The target is a Pseudomonadota protein annotated as exosortase A system-associated hydrolase 2, possibly represented here by a single domain. Its binding site comprised a helical face and neighboring loops, against which a 94-residue helical minibinder was modelled.

Target sequence: MHPRLRITPSFIQGGVGKLFSIHYAPDCITSESECFVVASSFAEEMNRCRYMGTMLAQQLTQQNFGFLVVDAYGTGDSDGEFRDSNWEQSCQDLMTAVSYADTLGYKQVSIMGVRLGALQAMQISGAIKNLKRLIFWQPVINGQATLTQFLRIKIAASMQRDEKVETTQEMEKQIENGQYISVSGYEVGPDLFKGIKAAKFESYIGAVSVPVGWFTVISSTDRKTPRGDLMMIEKWRQKGVAVNHQEIVGPPFWLAHERTLVPELVDATVRYVTESV

Starting binder sequence: GLKELLKLSKKYEKKVEDDDEGKADVEYFIYLIKKVEKTGDYDDFIDEGLFFLAFLYDNSDKDNRKILKDIEKDLKKDKKKFIKKFIKFIKKLL

The two are predicted to dock like this:
Amino acid sequence: MHPRLRITPSFIQGGVGKLFSIHYAPDCITSESECFVVASSFAEEMNRCRYMGTMLAQQLTQQNFGFLVVDAYGTGDSDGEFRDSNWEQSCQDLMTAVSYADTLGYKQVSIMGVRLGALQAMQISGAIKNLKRLIFWQPVINGQATLTQFLRIKIAASMQRDEKVETTQEMEKQIENGQYISVSGYEVGPDLFKGIKAAKFESYIGAVSVPVGWFTVISSTDRKTPRGDLMMIEKWRQKGVAVNHQEIVGPPFWLAHERTLVPELVDATVRYVTESV
Amino acid sequence: GLKELLKLSKKYEKKVEDDDEGKADVEYFIYLIKKVEKTGDYDDFIDEGLFFLAFLYDNSDKDNRKILKDIEKDLKKDKKKFIKKFIKFIKKLL
Repeated sequence: MHPRLRITPSFIQGGVGKLFSIHYAPDCITSESECFVVASSFAEEMNRCRYMGTMLAQQLTQQNFGFLVVDAYGTGDSDGEFRDSNWEQSCQDLMTAVSYADTLGYKQVSIMGVRLGALQAMQISGAIKNLKRLIFWQPVINGQATLTQFLRIKIAASMQRDEKVETTQEMEKQIENGQYISVSGYEVGPDLFKGIKAAKFESYIGAVSVPVGWFTVISSTDRKTPRGDLMMIEKWRQKGVAVNHQEIVGPPFWLAHERTLVPELVDATVRYVTESV
Repeated sequence: GLKELLKLSKKYEKKVEDDDEGKADVEYFIYLIKKVEKTGDYDDFIDEGLFFLAFLYDNSDKDNRKILKDIEKDLKKDKKKFIKKFIKFIKKLL
């Protein structure tokens, strides 16, 4: 008999508005139960990572884990518009999600950081008393890199439309001067830009002492984890943190327009969390 | 053709190996080329190949930006012409 998935959508109160949540529950929540709270990727990457997140949620709940997704203010089905979002509020919304997991009965909470969400997870981790572990899928270690890559989407679109093409440097100056820049329907303003630009993995690494599962997706076996990522992993290991680092061969699903799945990443993640009992 | 573009893209990747942003963009472009070689399907190459051009544009002078805009016009219209022009452009960078 295969266990019945219990998926509960609800709205919870955030600091500035209501936040949409989806809870994937195991058959029974006990004091031993662990919930994985998702720190989501940035902008259009949220949509591109959706099916991978759902696959993981389904497999984890079958293994008696909880899985919780809460949309930050200005994203998904939560209150506000994307232009109203900012980095600090998004980090507070992630803390709200962690608190919500406590009210659901979970006494152990873990955070799964996807892409830019890994930096949010790092920023809040030191404040979480019952944090059990961190799981990263292709983490972003430098927020500036996310902004540069995001703005290049607008460069590509402008070239395609045969319009005036502004460089990332020109667009960044406009944002720093108070303007909003629209990329793929996402309006980025000064507060969000400044918060992301300042976010760096190395600023938070000293506050984290829980085990880490670090999953890197490489396009083929002749590829390797970026040097910057390896340096962060080594710094953590030198501080005595247990870092399980795995390279998974698969397409870069966070970049693809079309629904792209890497089942091997889900399988590796489930194996890691179940074998670390 | 496509095999020559792959060879040159790998050479460019080595040239930018200390630039994490540049390496990531060319690595994705190489992935798109290899996907065409494996499947014969150009859809993702045509739709997503533009991002490497956007990286190059962002980091180019005025003259090279004009060339890149001209090359981009062929990506959806005539992929053989795009590949030929882009090979010439990458050779200039190497």

Initially, binder helix 3 lay along target R152, I153, I155 and A156, while helix 2 reached target R152, R223, P251 and P252. All structures, and all gains, losses and neutral effects described here, were computed rather than measured. Each step made substitutions in the parent, the best binder up to that point, and was compared with it.

Step 1, L50→A in helix 3, left predicted binding essentially unchanged. The leucine had rested against target A156 and Q160, which alanine hardly reached, while binder E72 picked up a contact with Q160. A large side chain seemed dispensable here, but the starting design remained the parent.

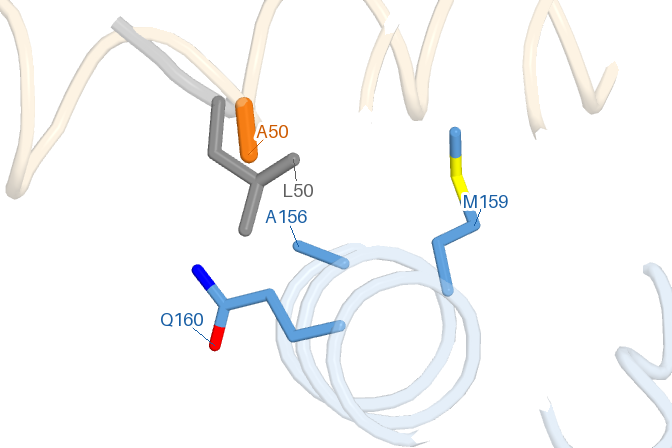
Binder L50→A beside target A156, M159 and Q160, with the old side chain gray, the new one orange and target residues blue. Dashes in these pictures mark polar contacts in a single prediction; a bond that most other predictions lack is treated as absent in the text.

In step 2, E13→K in helix 1 gave a poorer predicted binder. A salt bridge to target R223 was replaced by two positive charges in proximity. Repulsion probably explained the loss, which a new hydrogen bond from binder D25 to target Q149 did not offset.

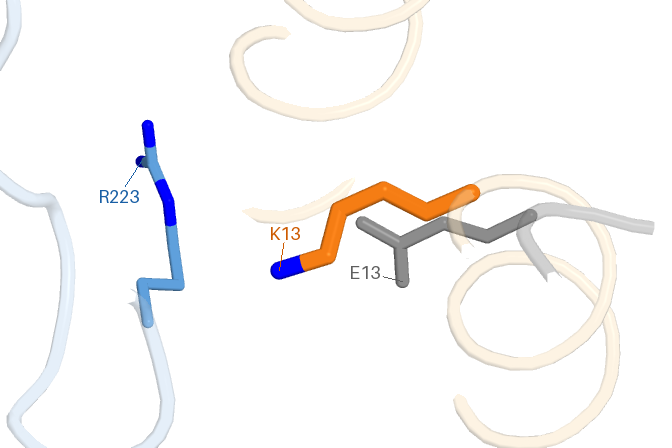
Binder E13→K with target R223.

Step 3, F51→Y + E72→Y in helices 3 and 4, underperformed in silico. Y51 kept the packing against target I153 and A156. Y72 retained target M159 and added Q160, which binder L50 no longer contacted. A hydroxyl may have suited the nonpolar patch at position 51 poorly, but neither tyrosine was tested alone.

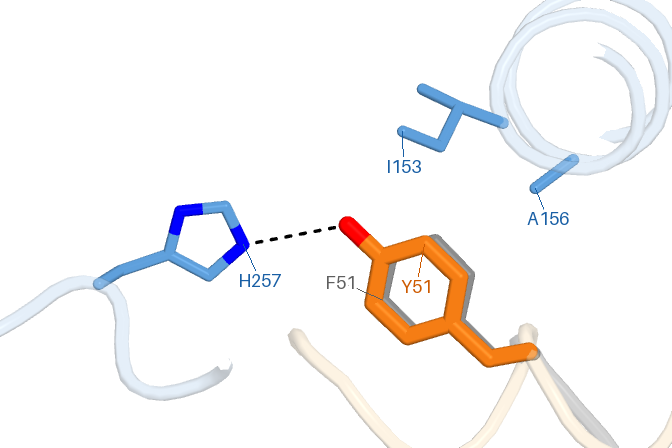
Binder F51→Y near target I153, A156 and H257.

With E21→Q + E27→V in helix 2, step 4, the modelled interface deteriorated. Q21 gave up the glutamate's salt bridge to target R152 and its packing on T148. V27 still lay against target R223 but could not pair with its charge. Either change could have been responsible.

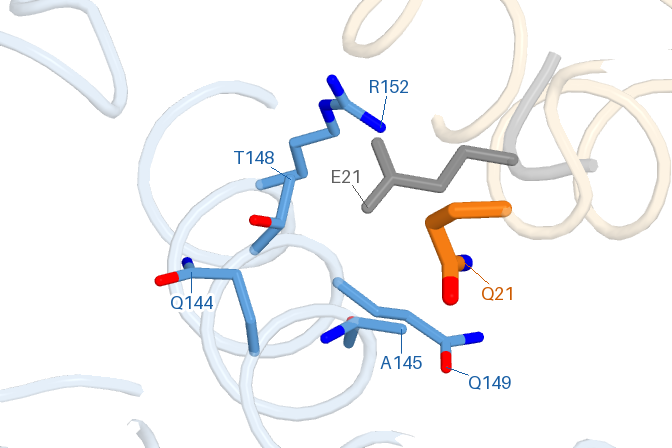
Binder E21→Q with target A145, T148, Q149 and R152.

Step 5, E21→Y + I30→L + D58→H in helices 2 and 3, was predicted to bind much more weakly. The complex could not be placed reliably, so the new contacts were unknown. In the parent, I30 had only grazed target R223, whereas E21 and D58 formed salt bridges with target R152, and D58 also hydrogen-bonded to target T168. Removing these polar anchors was a plausible cause.

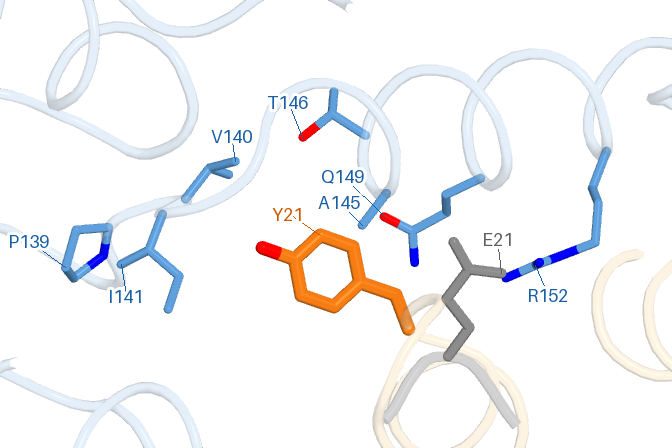
Binder E21→Y near target A145, T146, Q149 and R152.

For step 6, Y31→V + D58→S in helices 2 and 3, the predicted effect was strongly negative. Valine lost the ring's packing against target P251 and P252. Serine, short and uncharged, lost the aspartate's bonds to target R152 and T168 and scarcely reached I155. New contacts, including binder E27 with target S219, did not compensate, and the cost could not be divided between the substitutions.

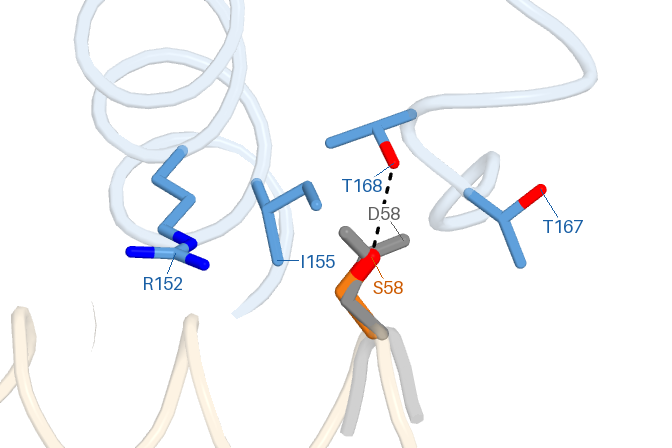
Binder D58→S with target R152, I155, T167 and T168.

Step 7, E21→V in helix 2, outperformed the starting design in silico and became the parent. Valine packed against target A145, T148 and Q149, where glutamate had packed on T148 alone. Binder positions 21 and 25 both lost their salt bridges to target R152, while binder D58 gained packing against it. A compact nonpolar group apparently suited this patch better than a charge.

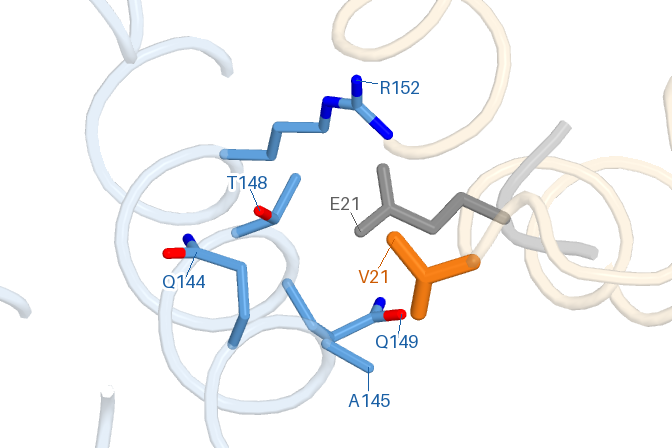
Binder E21→V against target A145, T148, Q149 and R152.

In step 8, D44→S + E48→D in helix 3 improved the modelled interface, and both were carried forward. S44 made no persistent target contact, whereas the aspartate had skirted target E258, so mild repulsion may have been relieved. The shorter D48 kept the hydrogen bond to the target H257 backbone and added packing on A256. Elsewhere, binder D20 paired with target R152 and binder E27 engaged S219, although binder Y31 and F51 lost packing. No single change could be credited.

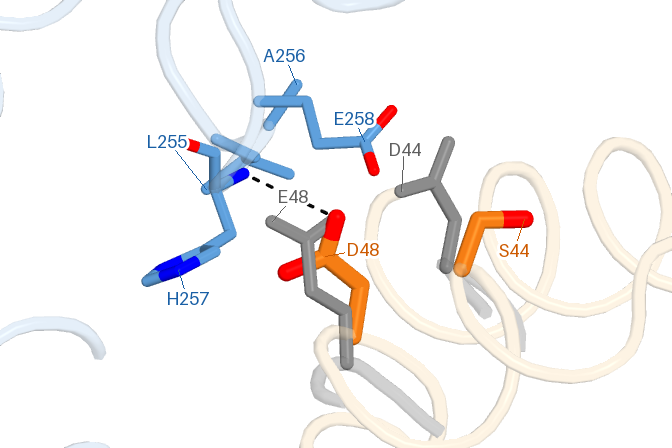
Binder E48→D + D44→S beside target L255, A256, H257 and E258.

Step 9, F55→I in helix 3, was a poorer predicted binder. Both side chains packed against target R152, but with isoleucine, binder D20 lost its salt bridge to that arginine and binder V21 lost contact with target Q149. A flat aromatic ring may have supported the arginine better than a branched aliphatic group.

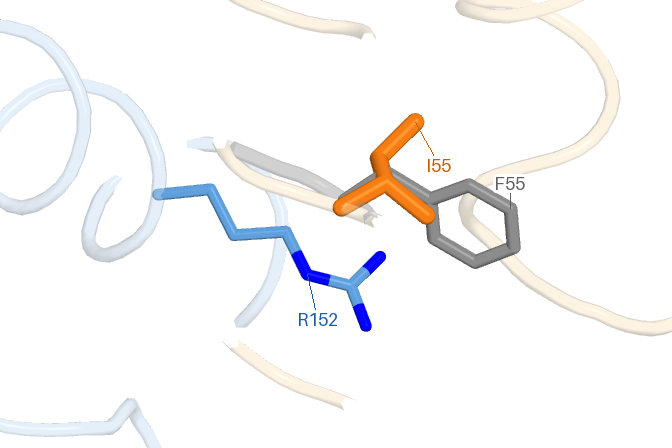
Binder F55→I with target R152.

The modelled interface deteriorated sharply in step 10, Y28→Q + D48→R + R65→D, spanning helices 2 to 4. Y28 had covered target P252, L255 and A256, whereas glutamine retained only P252. R48 lost the packing and backbone hydrogen bond at target H257, and position 65 lost a marginal contact with target T167. Binder E27 and Y31 also released target S219 and P251, suggesting that this side of the interface had loosened broadly.

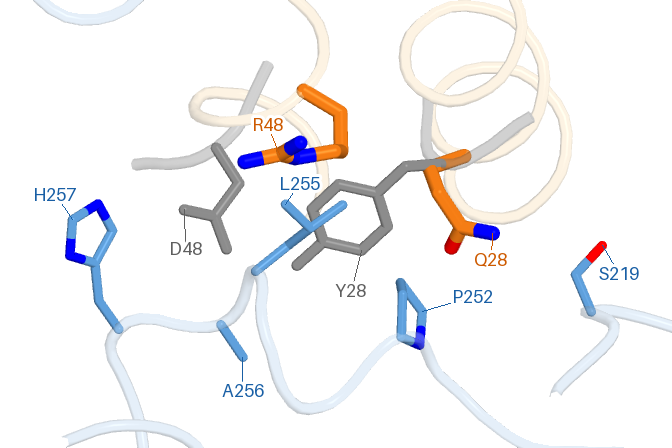
Binder Y28→Q + D48→R near target P252, L255, A256 and H257.

Step 11, D20→P in helix 2, had a neutral predicted effect and was not retained. Proline made no lasting target contact, so the salt bridge to target R152 disappeared, as did binder D48's packing on target A256. That salt bridge evidently contributed little on balance.

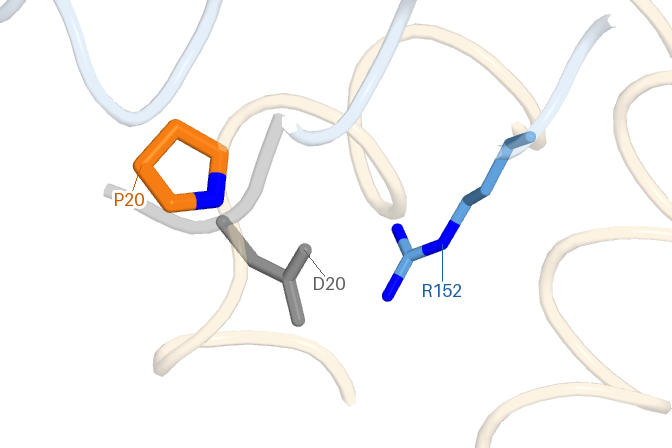
Binder D20→P with target R152.

Step 12, Y31→W + R65→F in helices 2 and 4, underperformed by a wide margin in silico. Tryptophan packed on target P251 as tyrosine had, F65 lost the slight contact with target T167, and binder D48 slipped off target A256. These small differences did not explain so large a decline.

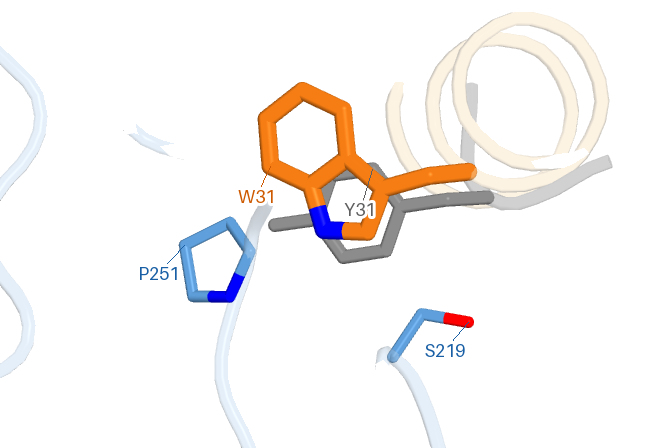
Binder Y31→W beside target S219 and P251.

In step 13, Y57→F + R65→K in helices 3 and 4 was predicted to bind more weakly. Phenylalanine preserved the packing against target I155, M159 and V165 but lacked the hydroxyl that had bonded to the V165 backbone. Lysine, like arginine, only brushed target T167. The missing hydrogen bond was the likelier cause, although every design that replaced R65 also declined.

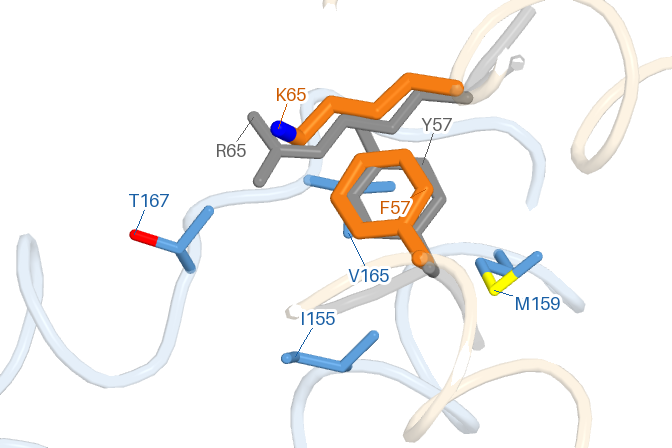
Binder Y57→F + R65→K with target I155, M159, V165 and T167.

For step 14, E13→D + V21→Y + E27→F in helices 1 and 2, the predicted effect was markedly negative. D13 maintained the salt bridge to target R223, and Y21 packed on target A145 and T148, with a backbone hydrogen bond to Q149. F27 spread over target I218, S219, R223 and P252 but forfeited the glutamate's hydrogen bonds to S219 and salt bridge to R223. Binder K23 also came close to the like-charged R223. Lost polar pairing or excess bulk may have outweighed the added packing.

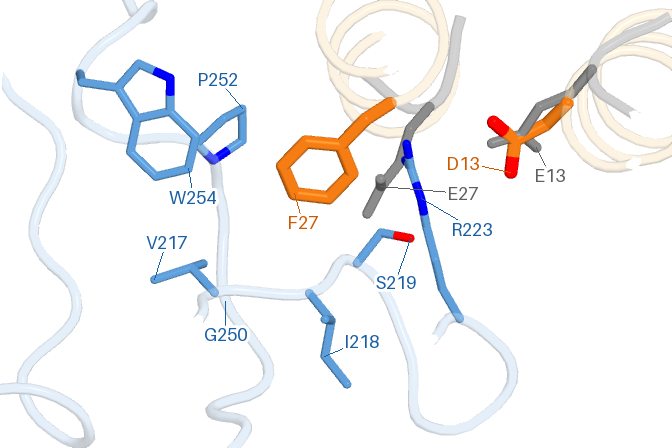
Binder E27→F + E13→D near target I218, S219, R223 and P252.

Step 15, V21→I in helix 2, performed about as well as the parent in silico. Isoleucine occupied the same patch of target A145, T148 and Q149, while binder L53 gained contact with target M159 and binder D20 lost its pairing with R152. The extra carbon offered no evident advantage, and valine was kept.

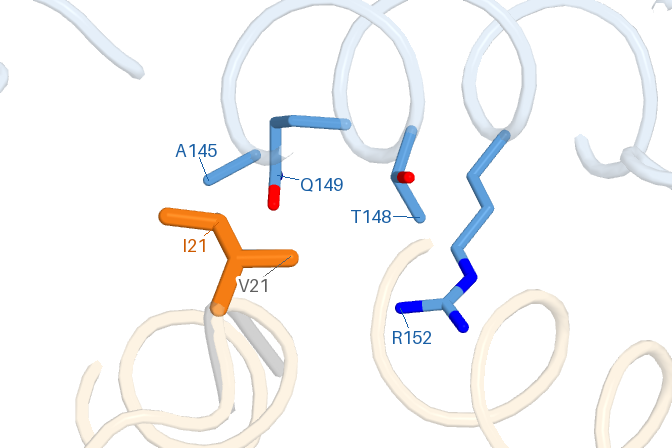
Binder V21→I against target A145, T148, Q149 and R152.

Step 16, A24→E + D25→T + F51→L in helices 2 and 3, was predicted to bind more tightly and was adopted. Alanine had made no consistent target contact, whereas E24 formed a salt bridge with target R115, hydrogen-bonded to W254 and packed on W254 and L255. T25 stayed at the margin of target Q149. L51 packed on target I153, which phenylalanine had only skimmed in this parent, and binder D19 replaced D20 as a partner of target R152. The new reach of E24 was an attractive explanation, but it was not tested in isolation.

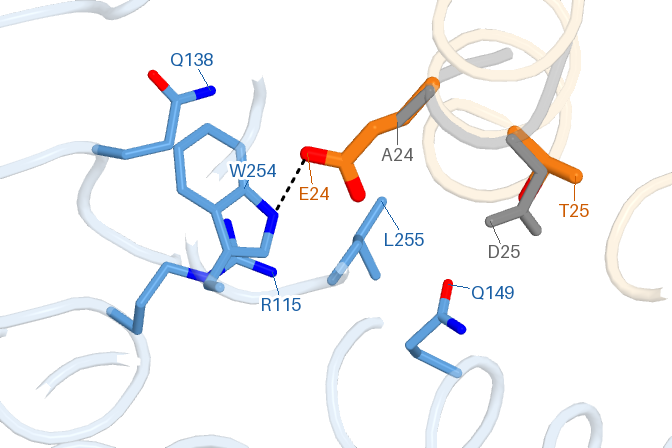
Binder A24→E + D25→T with target R115, Q149, W254 and L255.

The best design overall came from step 16 and carried E21→V + A24→E + D25→T + D44→S + E48→D + F51→L. It was a far better predicted binder than the starting design, and its interface was modelled with confidence.

Final binder sequence: GLKELLKLSKKYEKKVEDDDVGKETVEYFIYLIKKVEKTGDYDSFIDDGLLFLAFLYDNSDKDNRKILKDIEKDLKKDKKKFIKKFIKFIKKLL

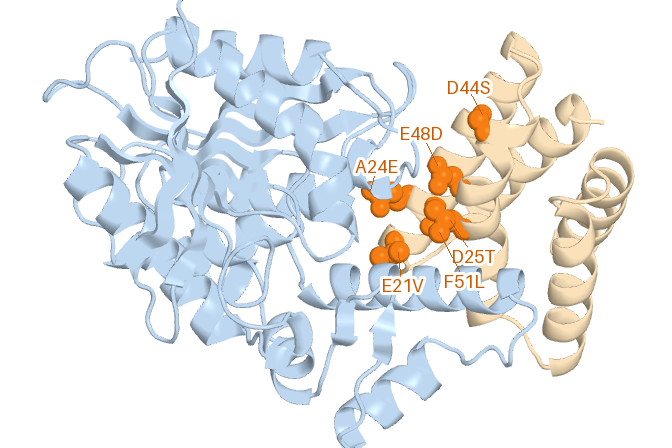
The final complex, with the target pale blue, the binder pale orange and side chains that differ from the start as orange spheres.

Overall, the predictions favored acidic binder residues facing the target's arginines and nearby hydrogen-bonding groups: position 13 at R223, 24 at R115 and W254, 27 at S219 beside R223, and 58 at R152 and T168, along with aspartate 48 at H257. They favored valine or isoleucine at 21 against target A145, T148 and Q149, and phenylalanine at 55 against target R152. The best design also used leucine at 51 on target I153, tyrosines at 28 and 31 along the target loop containing P251 and P252, and tyrosine at 57 to combine packing with a bond to the target V165 backbone. Binder positions 20 and 50 were tolerant. The predictions disfavored a positive charge at 13 and isoleucine at 55. Less certainly, because the substitutions came in combinations, they also disfavored tyrosine at 21, loss of the acids at 27, 48 or 58, and replacement of the interface tyrosines or R65.